Nanobody edits against a CRM domain-containing protein

The starting design is a nanobody (VHH) that sits with all three CDR loops against helices and adjoining loops of its target, a CRM domain-containing protein. Every structure and outcome here is computed, and none is measured in a lab.

Target: MTDTTAVTLTPAEKKALKAQAHALDPVVLIGDKGLTPNVVKEIDMNLNAHGLIKVRVAGDDREARLEYAQAICDETGAALVQHIGKLLVLFRPKAEDSEKAKAKSRPKPKGPRQTKRQFASKA

Starting design: QWQLVESGGGLVQAGGSLRLSCTASGFTIEDGRMAWYRQTAGNEREWVAFIFLVGRTNYAKSVKGRFTISRDNAKNTVYLQMNSLKPEDTAVYYCATRDISGPGDSEIHWGQGTPVTVSS

Computed backbone of the complex, before any changes:
């Protein structure tokens, strides 16, 4: 199976996202029942709201975590930014960010510099 | 008992359209990944389109822009709208489902297929 719509990141983009993710708290837990349809839906909703998220995986099974990461990326189209310990860092651009880029009000520079809060609508 | 039943196949002239349907019983299509595959004589089944449980879709390069996969969760039915059909699209079309578990334990569950013939 080929997923040609999944997010692809350059090494520079991945490095920047890892740096941004360092301070994030996990927003989703994959518990003892594993990767269920409801967990995937919860991950999708958080990717819509935040773009860059952490997911915590319960248990000690590293191979299961890798399988979960692959399944999540297939289902949601997100890129796996980092797998560290029991955490999966996932990224998918928000539709809102695509709209802001098209508005041409000011191209956002790459990087973490942001002095305003995010827009409240659909957050 | 899981069952997938395809319908809507038939004979159509090149440039024409068909809509295939796949109705599931024994499970809920919105909890799994649904797919269409096709098979020509003497060849292996090839992937055509997926609809993922979150609603995201993906298409084989050969059909992108011409085919659309969709679903109606109330009818527990997946559709394949096929437009601008070509003789190369002639195949038996299969509906398939697999759960979203990791790749090692996913079983593909197949329908019986619906034949599509596109005449030149």

Numbering runs sequentially along each chain, not by an antibody scheme, and residues are the nanobody's unless marked as the target's. In CDR1, Asp31 forms a salt bridge with target Lys41, and Arg33 with target Glu75. In CDR2, Phe52 and Leu53 also meet target Glu75, Val54 rests on target Asp44, and Arg56 hydrogen-bonds to the target backbone. In CDR3, Ile100 lies against target Pro37, Val40 and Glu75. Each round edits the parent sequence, the best design so far.

1. Up, down or flat: how does binding respond to aspartate 31 to tryptophan with isoleucine 100 to histidine? Prediction: Down. The variant has no reliable pose. Losing the salt bridge to target Lys41 or the aliphatic contact with target Pro37 and Val40 could be responsible, but this round cannot separate them.

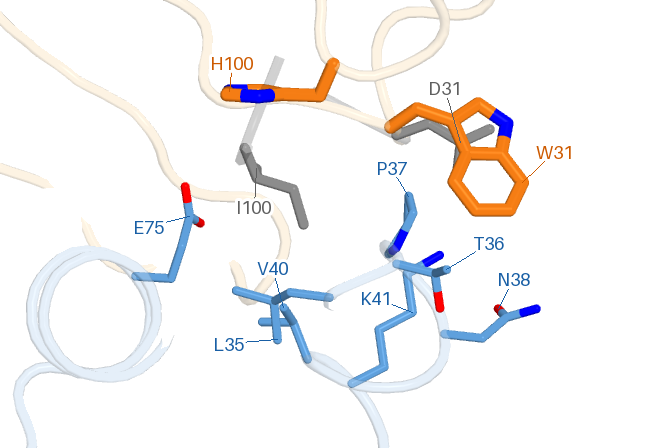
Aspartate 31 to tryptophan and isoleucine 100 to histidine, overlaid on the parent pose, with old side chains gray, new ones orange, and target residues including Pro37, Lys41 and Glu75 blue. Throughout, dashed lines are the polar contacts of just the one model drawn; the text follows the consensus of the predictions, so the two can differ.

2. Does proline 103 to leucine gain or lose affinity against the parent sequence? Prediction: Neither; affinity is about the same. Proline only grazes target Glu67, while leucine, in a shifted pose, lies against target Ala64, Glu67 and Tyr68. The added contact brings no clear benefit, and the edit is not kept.

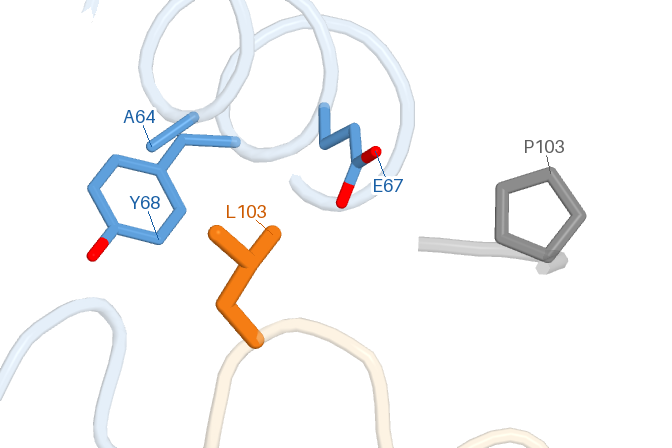
Proline 103 to leucine, overlaid in the new pose beside target Ala64, Glu67 and Tyr68.

3. If we change glycine 104 to proline, does binding go down? Prediction: No, it holds steady. The pose moves and proline reaches target Glu67, where glycine has no lasting contact. That alone appears insufficient, and the parent sequence stands.

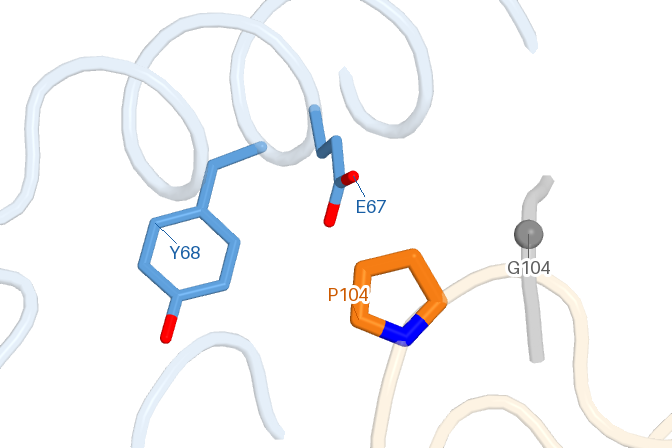
Glycine 104 to proline, overlaid in the new pose beside target Glu67 and Tyr68.

4. Up, down or flat: what does leucine 53 to isoleucine do to binding? Prediction: Up. In an altered pose, isoleucine keeps the contacts with target Pro37, Lys41 and Glu75, including a backbone hydrogen bond to the last, but leaves target Val40. The contacts do not explain the gain, though branching nearer the backbone may steady the loop. Ile53 is carried forward.

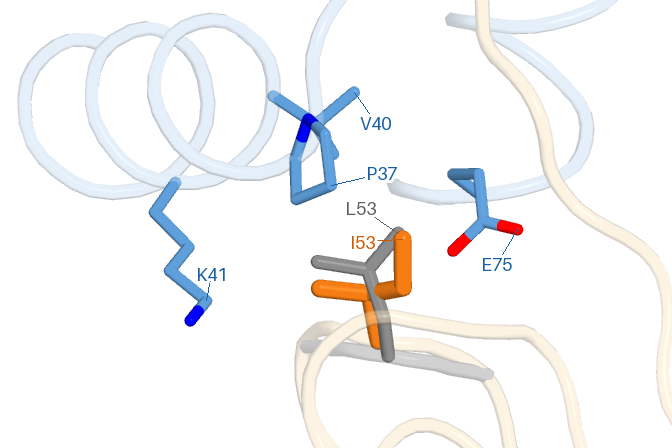
Leucine 53 to isoleucine beside target Pro37, Val40, Lys41 and Glu75.

5. Does glycine 102 to serine gain or lose affinity? Prediction: Neither. The pose shifts, and glycine's faint touch on target Tyr68 gives way to no stable contact, so little seems at stake. Gly102 stays.

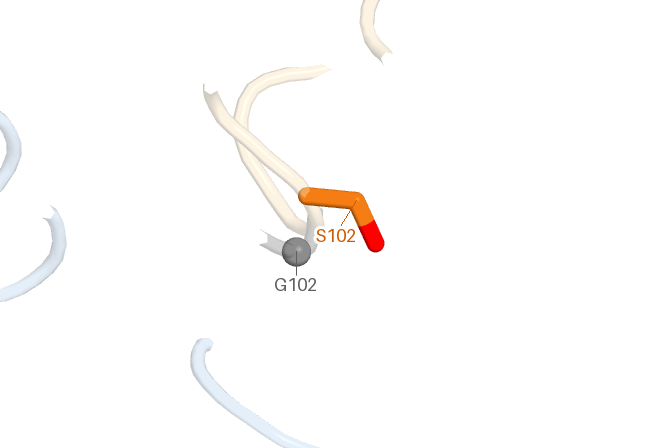
Glycine 102 to serine, overlaid in the new pose, with no target residue nearby.

6. If we change glycine 32 to proline, does binding go down? Prediction: Yes, it drops. Neither residue holds a target contact, yet the pose moves. Proline's constrained backbone may distort CDR1 between the salt-bridging Asp31 and Arg33.

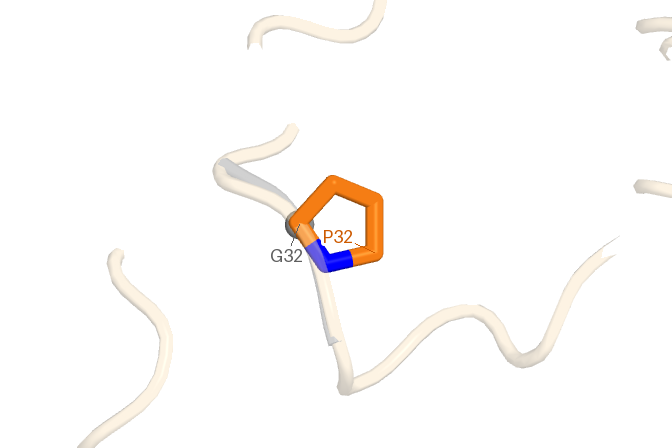
Glycine 32 to proline, overlaid in the new pose, with no target residue nearby.

7. Up, down or flat: how does binding respond to threonine 57 to isoleucine with isoleucine 100 to proline? Prediction: Down. Position 57 trades a hydrogen bond to the backbone of target Thr2 for a brush with target Thr4, and position 100 leaves target Val40. As the pose shifts, Val54 picks up that valine, but Pro103 and Gly104 lose target Ala64 and Glu67, respectively. Proline may be reshaping CDR3, though neither edit is isolated.

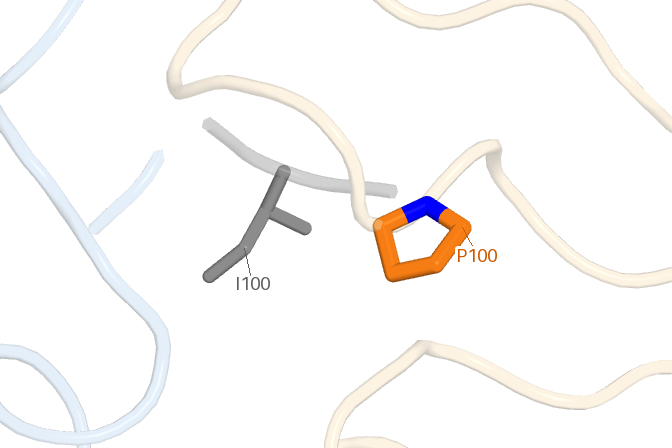
Isoleucine 100 to proline, overlaid in the new pose, with no target residue nearby.

8. Does glycine 32 to asparagine with threonine 57 to isoleucine gain or lose affinity? Prediction: It gains. Asn32, like glycine, has no steady partner, and Ile57 gives up threonine's hydrogen bond to skim target Met1, Thr2 and Asp3. The benefit may be indirect, since Tyr59 now meets target Asp3 and Ile100 meets target Pro37. Both edits join the parent sequence, with the credit undivided.

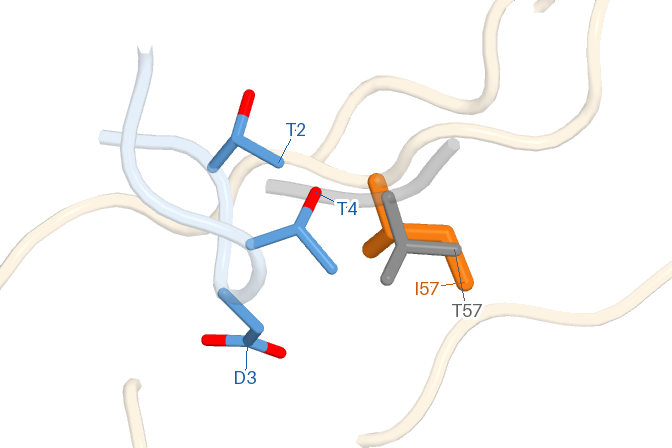
Threonine 57 to isoleucine beside target Thr2, Asp3 and Thr4.

9. If we change arginine 56 to asparagine, does binding go down? Prediction: Yes, sharply. Arginine hydrogen-bonds to the backbone of target Thr4, Asp74 and Glu75 and lies along target Thr76 and Gly77. Asparagine is probably too short to span that network, and the variant cannot be placed with confidence.

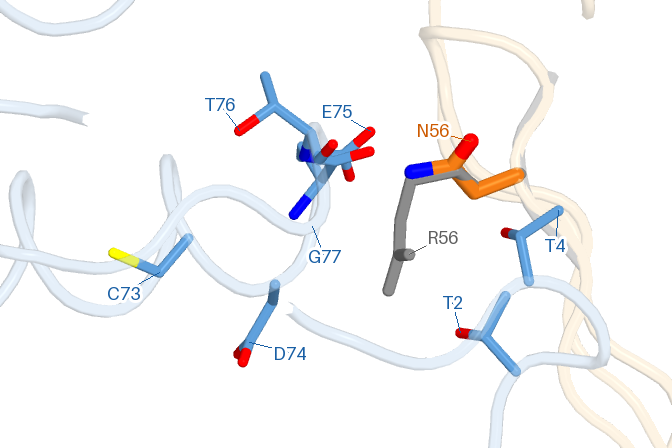
Arginine 56 to asparagine, overlaid on the parent pose near target Thr4, Asp74 and Glu75.

10. Up, down or flat: what does valine 54 to tyrosine do to binding? Prediction: Far down. Valine fits against Asp44 on a target helix, whereas the tyrosine variant finds no dependable pose. A large aromatic ring may not fit there.

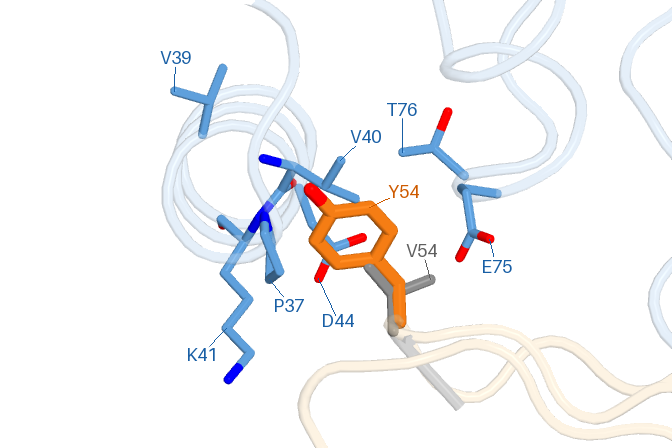
Valine 54 to tyrosine, overlaid on the parent pose near target Val40, Lys41 and Asp44.

11. Does isoleucine 53 to leucine with arginine 56 to tyrosine gain or lose affinity? Prediction: It loses heavily. Both parent residues engage target Glu75, and no convincing pose survives their replacement. Since the starting design docks with Leu53, suspicion falls mainly on tyrosine, which cannot reproduce arginine's array of hydrogen bonds.

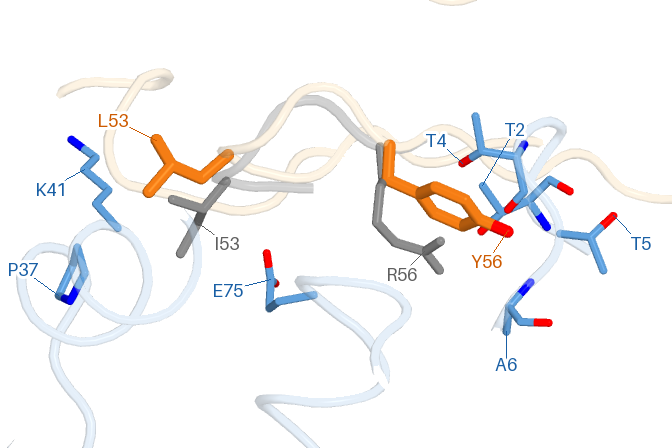
Isoleucine 53 to leucine and arginine 56 to tyrosine, overlaid on the parent pose near target Thr4, Pro37, Lys41 and Glu75.

12. If we change aspartate 31 to arginine, does binding go down? Prediction: Yes, steeply. Arginine still touches target Pro37 and adds a hydrogen bond to target Asn38, but the salt bridge with target Lys41 disappears. Ile100 also loses target Leu35 and Pro37. Reversing the charge beside a lysine is the likely cost.

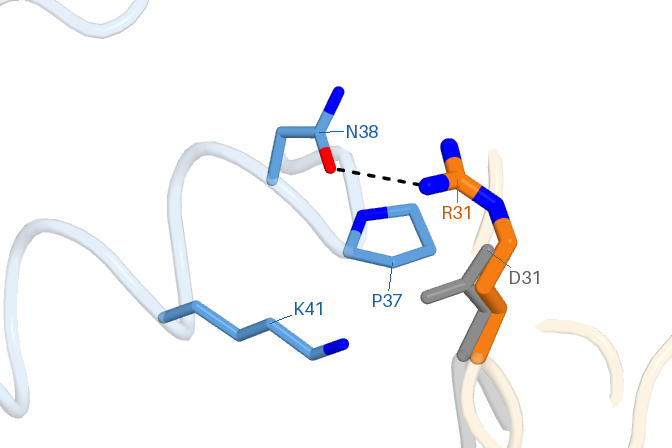
Aspartate 31 to arginine beside target Pro37, Asn38 and Lys41.

13. Up, down or flat: what does tyrosine 59 to proline do to binding? Prediction: Down. Target Asp3 loses both its tyrosine contact and its salt bridge with nanobody Lys64, while Ile100 parts from target Leu35 and Pro37. Proline, which lacks a backbone amide hydrogen, may also disturb the local fold.

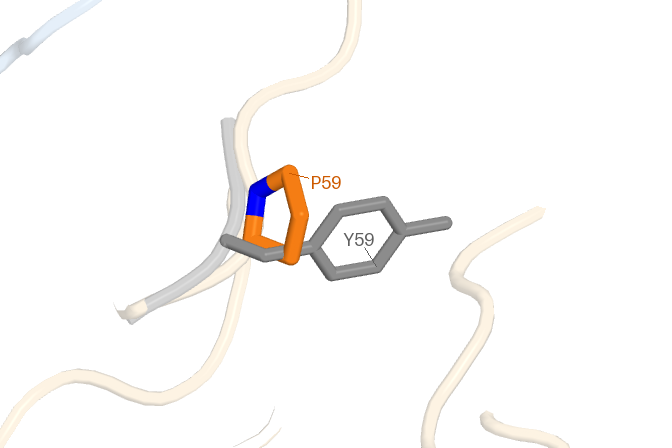
Tyrosine 59 to proline, overlaid in the new pose, with no target residue nearby.

14. Does proline 103 to leucine with glycine 104 to proline gain or lose affinity? Prediction: It gains. Where the old pair hardly reaches the target, Leu103 rests on target Tyr68 and Pro104 on target Ala64 and Glu67. Each edit is neutral alone in rounds 2 and 3, so proline may brace the loop for leucine, although the parent sequence has also changed since. Both are kept.

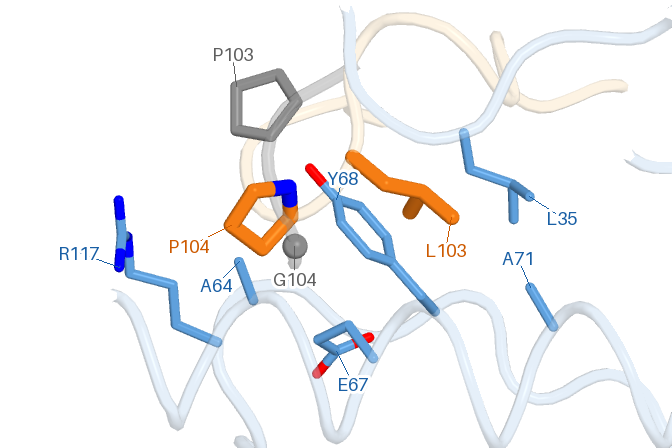
Proline 103 to leucine and glycine 104 to proline, overlaid in the new pose near target Ala64, Glu67 and Tyr68.

15. If we change isoleucine 108 to threonine, does binding go down? Prediction: No, it holds steady. Nonpolar contact with target Ala123 is replaced by a hydrogen bond to the backbone of target Gln118, while Ile57 gains target Thr2 and Ile100 target Thr36. The exchanges seem to cancel, and Ile108 stays.

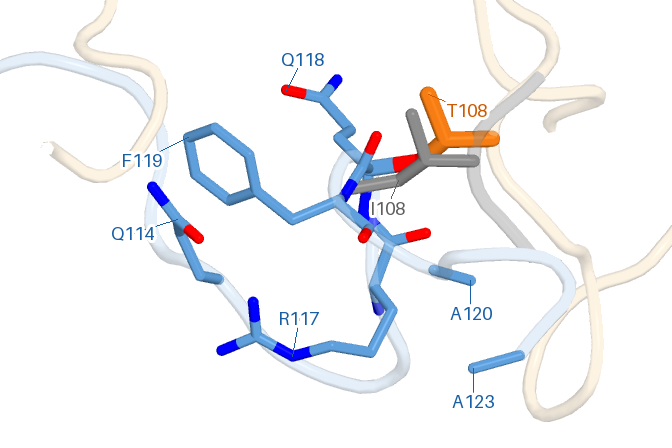
Isoleucine 108 to threonine near target Gln118, Phe119 and Ala123.

16. Up, down or flat: how does binding respond to phenylalanine 52 to histidine with isoleucine 100 to threonine? Prediction: Far down. His52 stays on target Glu75 but swaps packing against target Asp74 for a hydrogen bond to its backbone. Thr100 likewise bonds to the backbone of target Leu35, giving up packing there and on target Pro37. The pose shifts and Tyr59 leaves target Asp3. New polar bonds apparently cannot repay the lost nonpolar contact, though neither edit is tested alone.

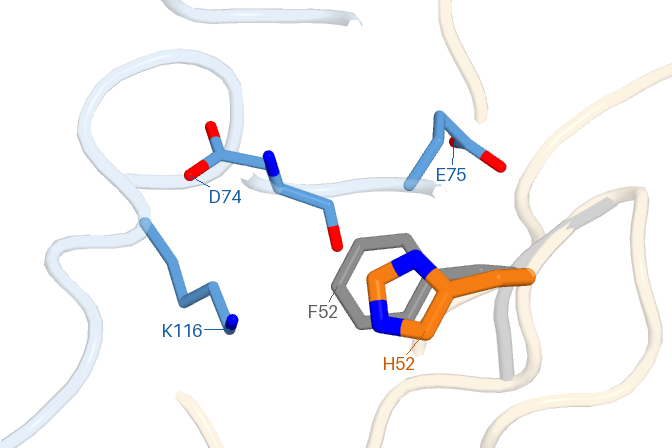
Phenylalanine 52 to histidine beside target Asp74, Glu75 and Lys116.

17. Does isoleucine 100 to leucine gain or lose affinity? Prediction: It gains. Leucine keeps target Leu35 and exchanges target Pro37 for Ala71 and Glu75, suggesting that branching farther out reaches their helix better. Arg98 gains a salt bridge with target Glu67, Arg33 settles against target Glu75, and Ile53 moves from target Pro37 to Val40. Leu100 is carried forward.

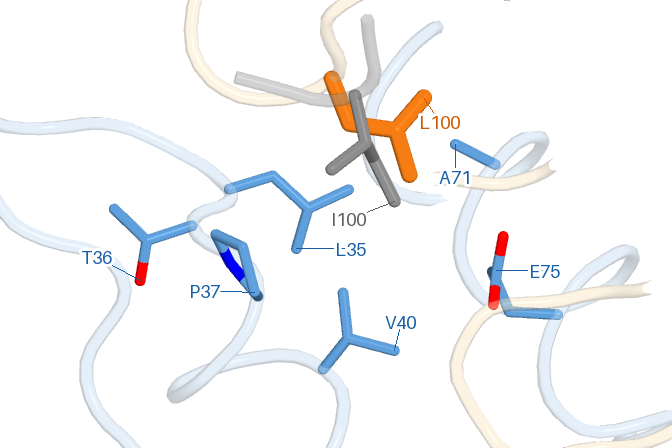
Isoleucine 100 to leucine among target Leu35, Pro37, Ala71 and Glu75.

18. If we change isoleucine 57 to phenylalanine and leucine 103 to glycine, does binding go down? Prediction: Yes, greatly. Position 57 loses only a glancing touch on target Thr4, but position 103 loses its hold on target Glu67 and Tyr68. The pose moves, costing Arg33 and Ile53 contacts too. Removing leucine's side chain is the likelier cause, though it is not isolated.

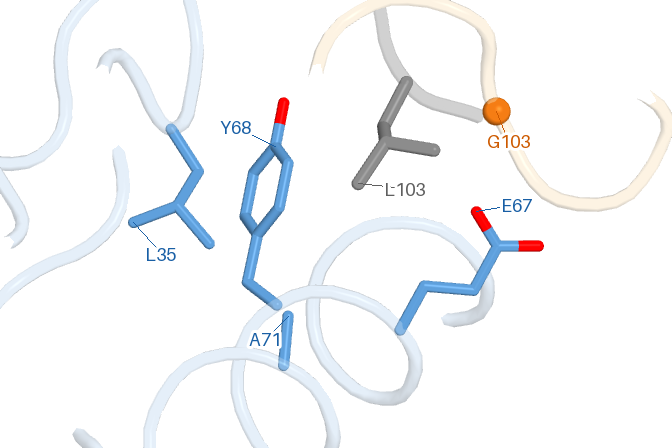
Leucine 103 to glycine near target Leu35, Glu67, Tyr68 and Ala71.

The best design comes from round 17 and carries Asn32, Ile53, Ile57, Leu100, Leu103 and Pro104. It is predicted to bind far better than the start, with a confidently modelled interface.

Final design: QWQLVESGGGLVQAGGSLRLSCTASGFTIEDNRMAWYRQTAGNEREWVAFIFIVGRINYAKSVKGRFTISRDNAKNTVYLQMNSLKPEDTAVYYCATRDLSGLPDSEIHWGQGTPVTVSS

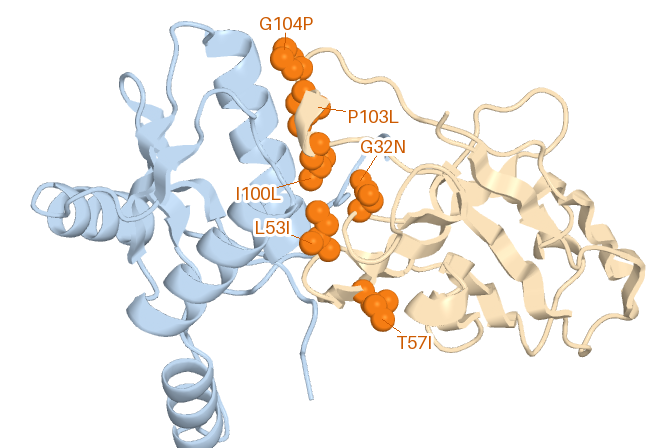
The final complex, with the target pale blue, the nanobody pale orange and side chains that differ from the start as orange spheres.

The predictions favor a binder that surrounds target Glu75 with positive Arg33, aromatic Phe52 and aliphatic Ile53 and Leu100, while the long Arg56 hydrogen-bonds to the target backbone there. On the other side they favor an acidic residue at 31 facing target Lys41, and a compact one at 54 against target Asp44. In CDR3, Leu103 and Pro104 together cover target Ala64, Glu67 and Tyr68. Asn32 and Ile57 are supported only as a pair and make little direct contact.

The same predictions argue against positive charge at 31, a bulky ring at 54, replacing Arg56, and proline at 32 or 59. Less certainly, because the evidence comes from paired edits, they disfavor polar residues at 52 and 100, proline at 100 and glycine at 103.